The target was the phospholipid transport system transporter-binding protein from Cocleimonas.

Target sequence: MNSQNNRSIDTKSSEKVSEKVSEIVSSDNGFKITGALVYSSASSLLEKSMRLMKSQFKNEATSFNFDCSEVTRIDSAGIALLVEWKRTCDQNNKQFSLTNLPDQAKSLVETYRLEKLLQ

Starting nanobody, numbered sequentially along the chain: QVQLVESGGGLVQAGGSLRLSCAASGITFSDYVMGWYRQAPGKERELVAGIASPLNIIYYADSVKGRFTISRDNAKNTVYLQMNSLKPEDTAVYYCAARRSWSSPVKYWGQGTQVTVSS

Predicted starting complex, target first:
Amino acid sequence: MNSQNNRSIDTKSSEKVSEKVSEIVSSDNGFKITGALVYSSASSLLEKSMRLMKSQFKNEATSFNFDCSEVTRIDSAGIALLVEWKRTCDQNNKQFSLTNLPDQAKSLVETYRLEKLLQ
Amino acid sequence: QVQLVESGGGLVQAGGSLRLSCAASGITFSDYVMGWYRQAPGKERELVAGIASPLNIIYYADSVKGRFTISRDNAKNTVYLQMNSLKPEDTAVYYCAARRSWSSPVKYWGQGTQVTVSS
Repeated sequence: MNSQNNRSIDTKSSEKVSEKVSEIVSSDNGFKITGALVYSSASSLLEKSMRLMKSQFKNEATSFNFDCSEVTRIDSAGIALLVEWKRTCDQNNKQFSLTNLPDQAKSLVETYRLEKLLQ
Repeated sequence: QVQLVESGGGLVQAGGSLRLSCAASGITFSDYVMGWYRQAPGKERELVAGIASPLNIIYYADSVKGRFTISRDNAKNTVYLQMNSLKPEDTAVYYCAARRSWSSPVKYWGQGTQVTVSS
């Protein structure tokens, strides 16, 4: 009994920030994003987000804000995910926005010049 | 040659709403982070809200979160600020601004539009 608990606990103690589960949940006027938006999480976040967005699009809401206040980091796969969320909103005539994006992510978007690629 | 022209300011009672517009000409609008700044009498000019296309990455100052909404229409070269639940503390000249990136200084300023909120 005690050894099972010790094994489970000890292996995770060094990854305090990276141990947040990457997740998307519905909120009042959009979605809240938690954790890392990176290569290892992007496929599962995409799949879940498409289900949530499809369900939410049946409601009367016309704009969807993605609150990134609990996003910890983002890589190029994460940026592709943001692009896909925008494209999905556009295809359904919904307005898309992102708030509380971490500064690292803003800088990364500017570095890749994603604004020009999405036009 | 570059012009940023604000409109929509005025006098409103506390709790009321105003919508500001800023029409831009002479720039490639989608390349710029558009923003609204305000300057109250005797105070420094402060960033209120900003928006970068095409992902609509948004910043709000803490003092306006939940009350103000920034948006942009790249087809009309126009940025908007919907101001709800206005307070006397929101009284200021509001300036439209354009900058190349979130970290760059403002490159172009509008002439400003007065917003006055009476108690």

All structures and binding effects here were computed rather than measured, and they may be mistaken.

## Trial 1: Pro54

The nanobody's Pro54, in CDR2, was changed to Trp. The proline had rested against target Leu118. The substitution was predicted to be harmful, and the starting design remained the baseline, the best design so far. Tryptophan left Leu118 for target Val109, Tyr112 and Arg113. Its bulk, or the loss of proline's rigidity, may have outweighed these new contacts.

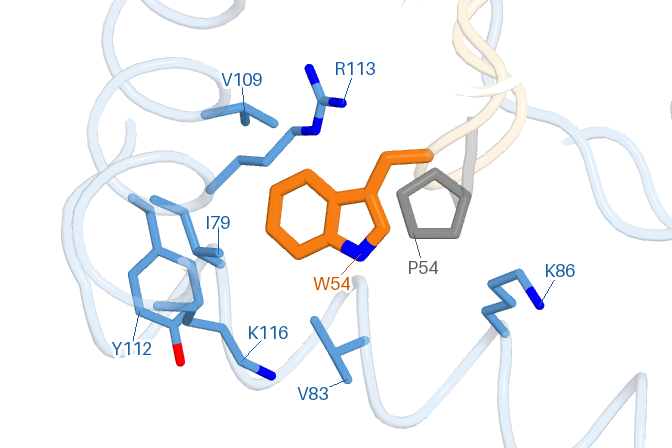
Pro54 to Trp, with the old side chain gray, the new one orange, and target residues including Val109, Tyr112 and Arg113 blue. Dashes in these pictures mark polar contacts in a single prediction; the text goes by what most predictions agree on, which may be fewer bonds.

## Trial 2: Ser101

Ser101 to Gly removed a CDR3 side chain that only grazed target Glu110. This was predicted to be harmless but no help, so the baseline stood. Glycine grazed Glu110 too, suggesting that the serine hydroxyl contributed little.

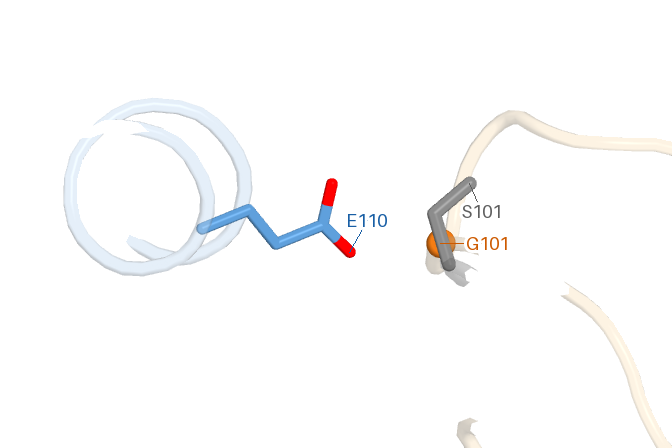
Ser101 to Gly beside target Glu110.

## Trial 3: Leu55

Leu55 to Val shortened a CDR2 side chain nestled among target Leu82, Val83, Lys86, Phe96, Leu98 and Val109. The variant was predicted to bind far worse and was dropped. It could not be placed reliably on the target. Valine is one carbon shorter and branches next to the backbone, so it probably fitted this largely hydrophobic pocket poorly.

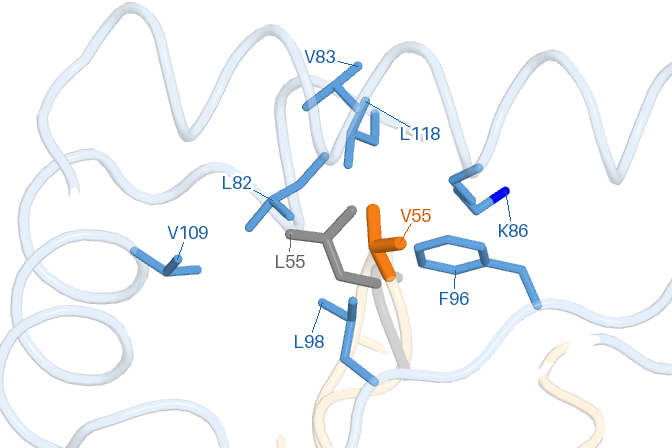
Leu55 to Val, overlaid on the earlier pose, among target Leu82, Phe96, Leu98 and Val109.

## Trial 4: Ser53, Asn56, Ile57, Ser101

The nanobody received Ser53 to Phe, Asn56 to Leu, Ile57 to Arg and Ser101 to Arg. Ser53 had no stable contact, and Ser101 brushed target Glu110. Asn56 lay against target Ser97 and hydrogen-bonded to the backbone of Phe96 and Leu98, while Ile57 touched target Leu98, Leu101, Lys106 and Val109.

The set was computed to be strongly unfavorable and was discarded. No dependable pose emerged. Leucine cannot form side-chain hydrogen bonds, and arginine suits hydrophobic neighbours poorly, but neither could be blamed individually.

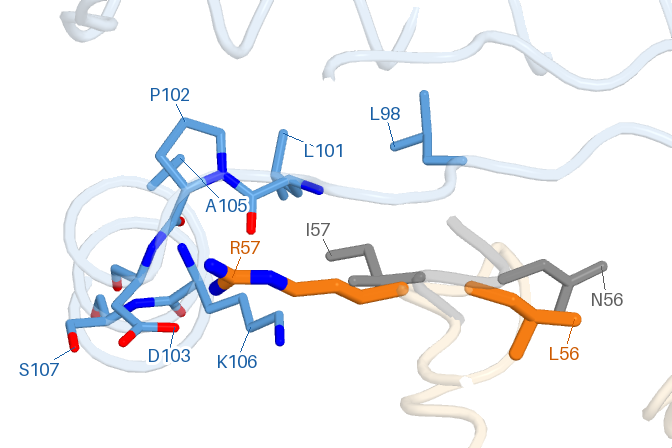
Ile57 to Arg and Asn56 to Leu, overlaid on the earlier pose, near target Leu98, Leu101 and Lys106.

## Trial 5: Leu55

Leu55 to Tyr put an aromatic ring in the target pocket around Leu82, Phe96 and Val109. The modelled interface deteriorated sharply, and leucine stayed. The variant's position was uncertain. With both a smaller and a larger residue faring badly, the pocket appeared to select for shape.

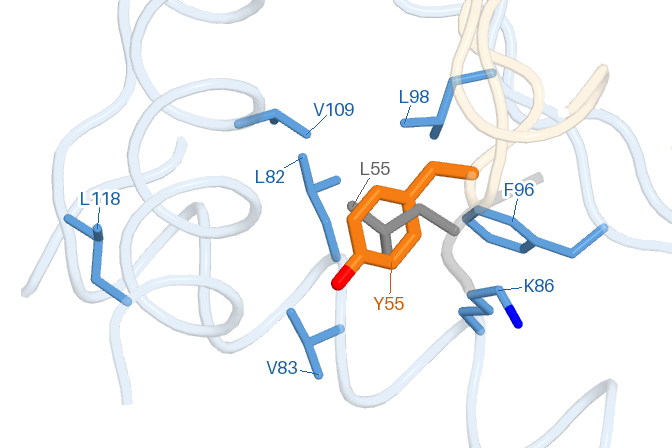
Leu55 to Tyr among target Leu82, Val83, Phe96 and Leu98.

## Trial 6: Val33, Leu55, Ser101, Trp102

This trial combined Val33 to Ile in CDR1 with Leu55 to Val, Ser101 to Arg and Trp102 to Arg. Val33 and Ser101 skimmed target Glu110, and Leu55 filled the pocket. Trp102, in CDR3, leaned on target Lys106 and Glu110 and made a backbone hydrogen bond with the latter.

The combination was predicted to be very harmful and was rejected. It gave no trustworthy pose. Valine at 55 had done the same alone, so little could be learned about the other substitutions.

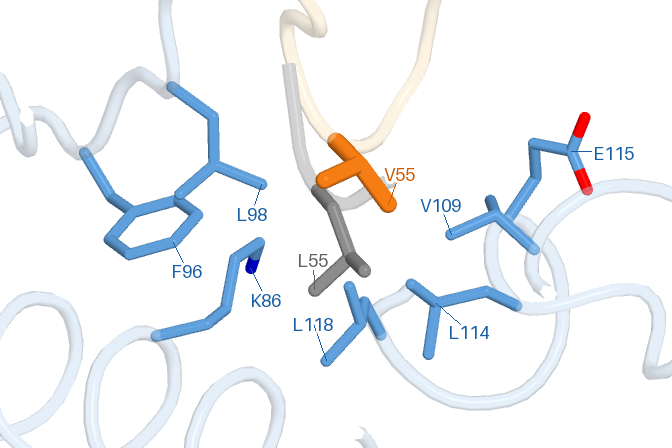
Leu55 to Val near target Phe96, Leu98, Val109 and Leu114.

## Trial 7: Asp31

Asp31 to Arg reversed the charge of a CDR1 residue with no lasting target contact. The modelled interface improved greatly, and this variant became the baseline.

Arg31 made no lasting contact either, although the nanobody's Leu55 gained target Leu114 and lost Val83. The contacts did not explain so large a gain. One possibility was longer-range electrostatics, since target Glu115 would repel aspartate and attract arginine, though Lys116 was also nearby.

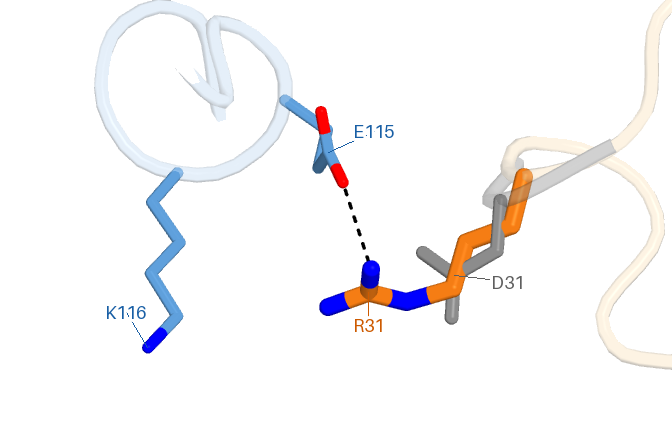
Asp31 to Arg with target Glu115 and Lys116.

## Trial 8: Val33, Asn56, Ile57, Ser101

The substitutions were Val33 to Glu, Asn56 to Lys, Ile57 to Thr and Ser101 to Lys. Val33 and Ser101 had sat at the fringe by target Glu110, Asn56 had bonded to the target strand at Phe96 and Leu98, and Ile57 had covered target Leu98 and Leu101.

Predicted to bind much worse, the variant was set aside. Its placement was unresolved. Poorer strand bonding and a smaller, more polar residue at 57 were plausible causes, though neither was isolated.

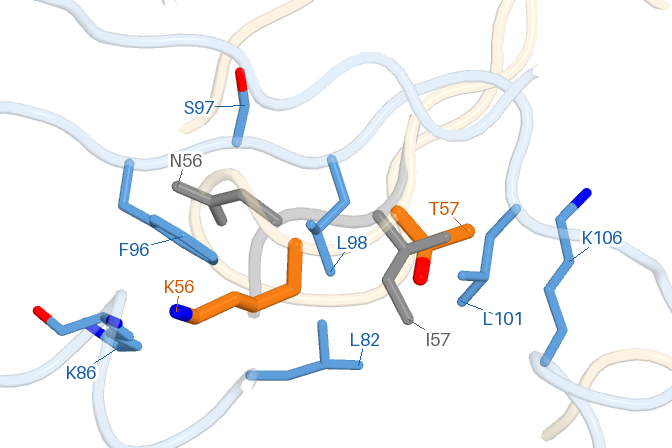
Ile57 to Thr and Asn56 to Lys, overlaid on the earlier pose, near target Phe96, Ser97, Leu98 and Leu101.

## Trial 9: Ile58

Ile58 to Leu moved a side-chain branch in CDR2. Isoleucine had touched target Thr99 and shared a backbone-to-backbone hydrogen bond with Leu98. The change was computed to be unfavorable, leaving the baseline unchanged.

Leucine kept both interactions and added target Ser97, but the nanobody's Ile57 lost target Val109. A small shift along the strand may have been responsible, although the contacts gave no firm explanation.

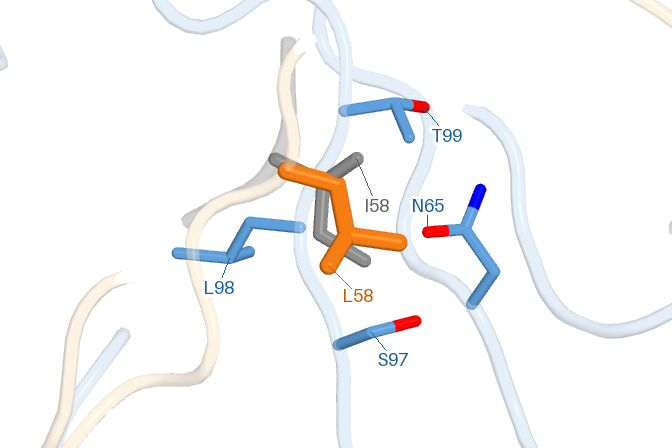
Ile58 to Leu beside target Ser97, Leu98 and Thr99.

## Trial 10: Leu55, Ile58, Ser101, Trp102

Leu55 to Ile came with Ile58 to Val, Ser101 to Asn and Trp102 to Gln. The original residues had respectively occupied the target's pocket, paired with its Leu98, brushed its Glu110 and lain against its Lys106.

The modelled interface deteriorated severely, and nothing was retained. No reliable complex was obtained. Isoleucine branches near the backbone as valine does, which made position 55 a suspect, but the other changes could have contributed.

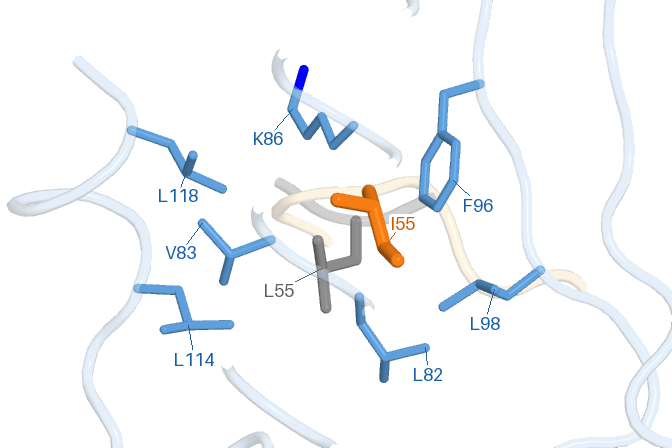
Leu55 to Ile, overlaid on the earlier pose, among target Leu82, Phe96, Leu98 and Leu114.

## Trial 11: Tyr59

Tyr59 to Lys replaced a CDR2 ring in faint contact with target Lys106. This variant was predicted to bind worse and was not kept. The new lysine touched Lys106 just as faintly, and bringing two positive charges together may have been the cost.

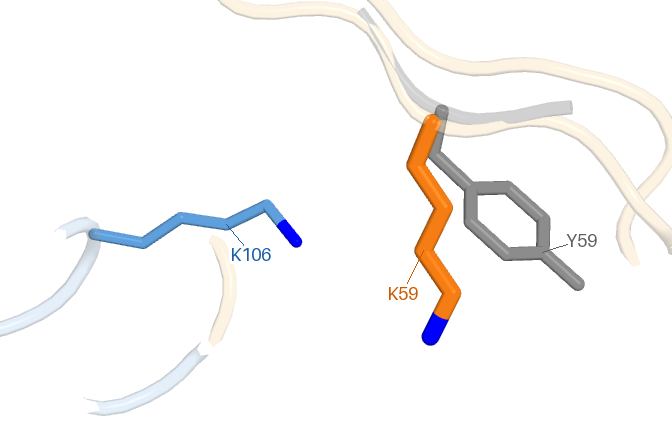
Tyr59 to Lys beside target Lys106.

## Trial 12: Ile57

Ile57 to Met altered the CDR2 residue lying against target Leu98, Leu101, Lys106 and Val109. The substitution was computed to be highly unfavorable, so isoleucine remained. The pose became uncertain. Methionine is also hydrophobic, so this patch probably depended on isoleucine's compact, branched shape as well.

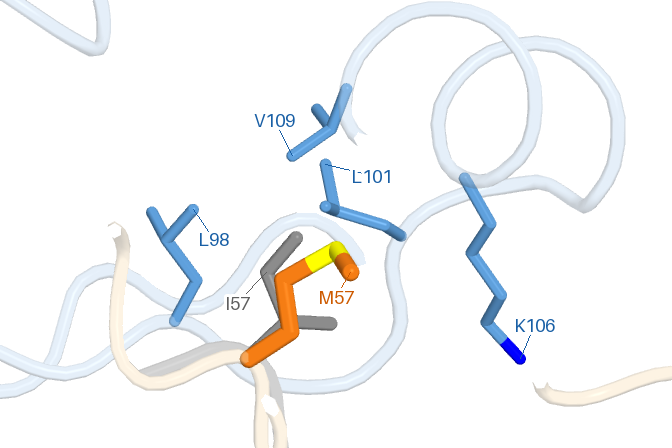
Ile57 to Met among target Leu98, Leu101, Lys106 and Val109.

## Trial 13: Phe29, Ala52, Ile58, Ser101

The nanobody received Phe29 to Val, Ala52 to Ser, Ile58 to Leu and Ser101 to Arg. Phe29 in CDR1 and Ala52 in CDR2 had no persistent target contacts. Ile58 met target Leu98 and Thr99, and Ser101 grazed Glu110. Together they were predicted to be helpful, and all four joined Arg31 in the new baseline.

Val29 and Ser52 still made no persistent contact. Leu58 added target Ser97, and Arg101 settled against target Glu110, where opposite charges may have helped. No single substitution could be credited: Leu58 alone had been unfavorable, and Arg101 had appeared in two unfavorable sets, both of which also altered central CDR2 residues.

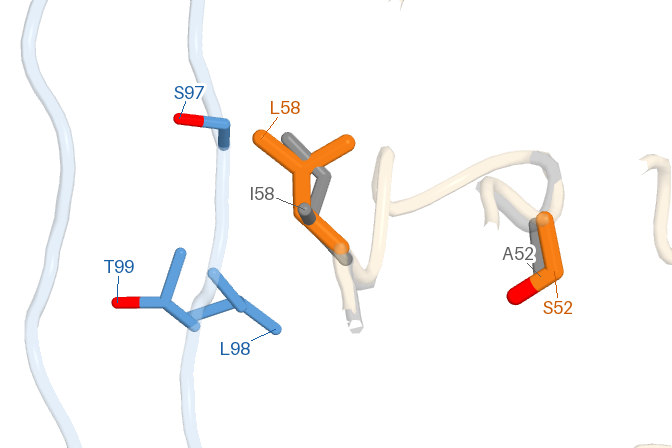
Ile58 to Leu and Ala52 to Ser near target Ser97, Leu98 and Thr99.

## Trial 14: Asn56

Asn56 to Asp exchanged an amide for a carboxylate. Asparagine had touched target Ser97 and hydrogen-bonded to the backbone of Phe96 and Leu98. A far worse binding prediction followed, and the baseline held.

Aspartate kept the Ser97 contact and the backbone pairing with Leu98 but lost the bond to Phe96. Its charged side chain cannot donate a hydrogen bond to a backbone carbonyl, which was probably part of the cost.

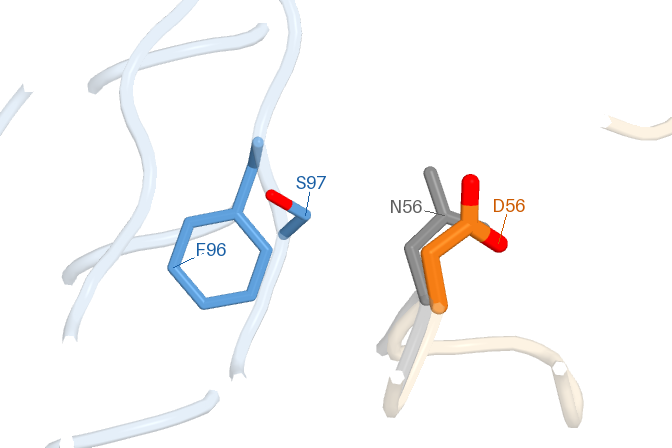
Asn56 to Asp beside target Phe96 and Ser97.

## Trial 15: Leu55, Asn56, Leu58, Trp102

This trial joined Leu55 to Thr, Asn56 to Leu, Leu58 to Thr and Trp102 to Gln. Leu55 had filled the pocket, now including target Leu118. Asn56 and Leu58 had paired with target Leu98, and Trp102 had rested on target Lys106.

The set was predicted to be severely harmful and was abandoned. The nanobody had no credible placement, probably because pocket packing and strand bonding were disturbed together.

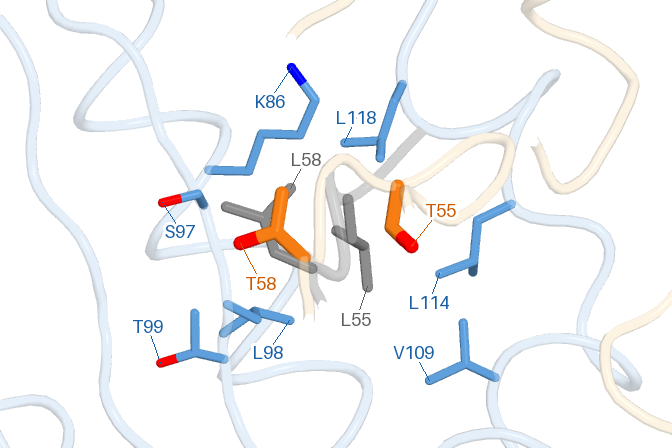
Leu55 to Thr and Leu58 to Thr, overlaid on the earlier pose, near target Leu98, Thr99, Val109 and Leu114.

## Trial 16: Asn56

Asn56 to Gln lengthened by one carbon the amide side chain that bonded to target Phe96 and touched Ser97. The modelled interface deteriorated greatly, and asparagine was retained.

Glutamine preserved both contacts and the backbone pairing with target Leu98, so the contacts did not explain the loss. Taken with aspartate, it suggested that the site needed both an amide and asparagine's short reach.

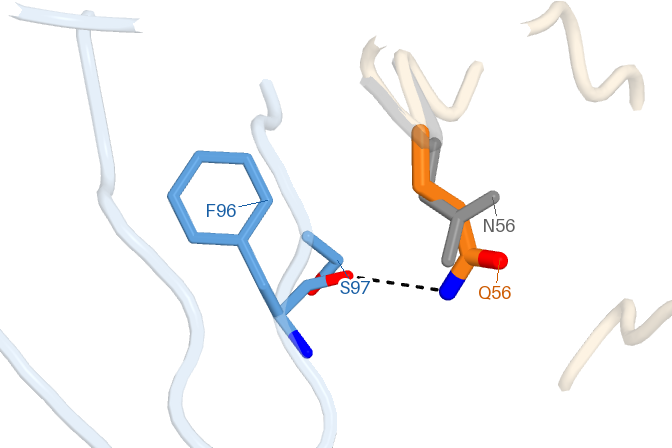
Asn56 to Gln beside target Phe96 and Ser97.

## What the predictions favored

The best design came from trial 13 and carried Phe29 to Val, Asp31 to Arg, Ala52 to Ser, Ile58 to Leu and Ser101 to Arg. It was predicted to bind far better than the starting nanobody, with a confidently modelled interface.

Final sequence: QVQLVESGGGLVQAGGSLRLSCAASGITVSRYVMGWYRQAPGKERELVAGISSPLNILYYADSVKGRFTISRDNAKNTVYLQMNSLKPEDTAVYYCAARRRWSSPVKYWGQGTQVTVSS

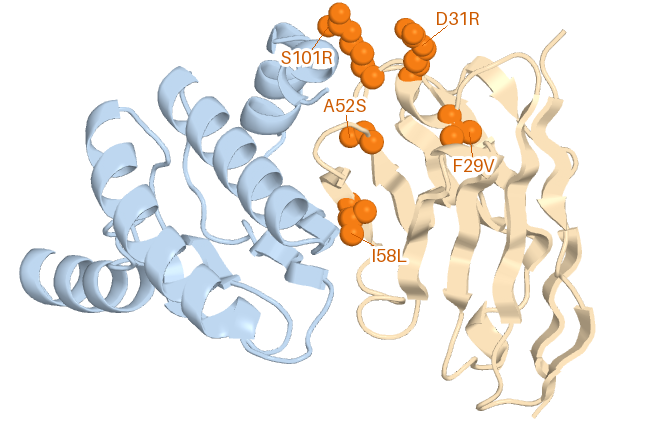
The whole final complex, with the target pale blue, the nanobody pale orange, and side chains that differ from the start as orange spheres.

CDR2 carried most of the interface. The predictions favored leucine at 55, in the pocket formed by target Leu82, Lys86, Phe96, Leu98, Val109, Leu114 and Leu118, with proline at 54 beside it. They favored asparagine at 56 for bonding to the target's backbone, and branched, hydrophobic isoleucine at 57 against target Leu98, Leu101 and Lys106. Position 58 continued the backbone pairing with either isoleucine or leucine, though leucine was favorable only alongside other changes. Trp102 lay on target Lys106 but was never tested alone.

The computed gains came from substitutions outside positions 54 to 57: arginine at 31 and, less certainly, arginine at 101 near target Glu110. The predictions argued against tryptophan at 54, positive charge at 59 near target Lys106, and even conservative changes to the nanobody's Leu55, Asn56 and Ile57.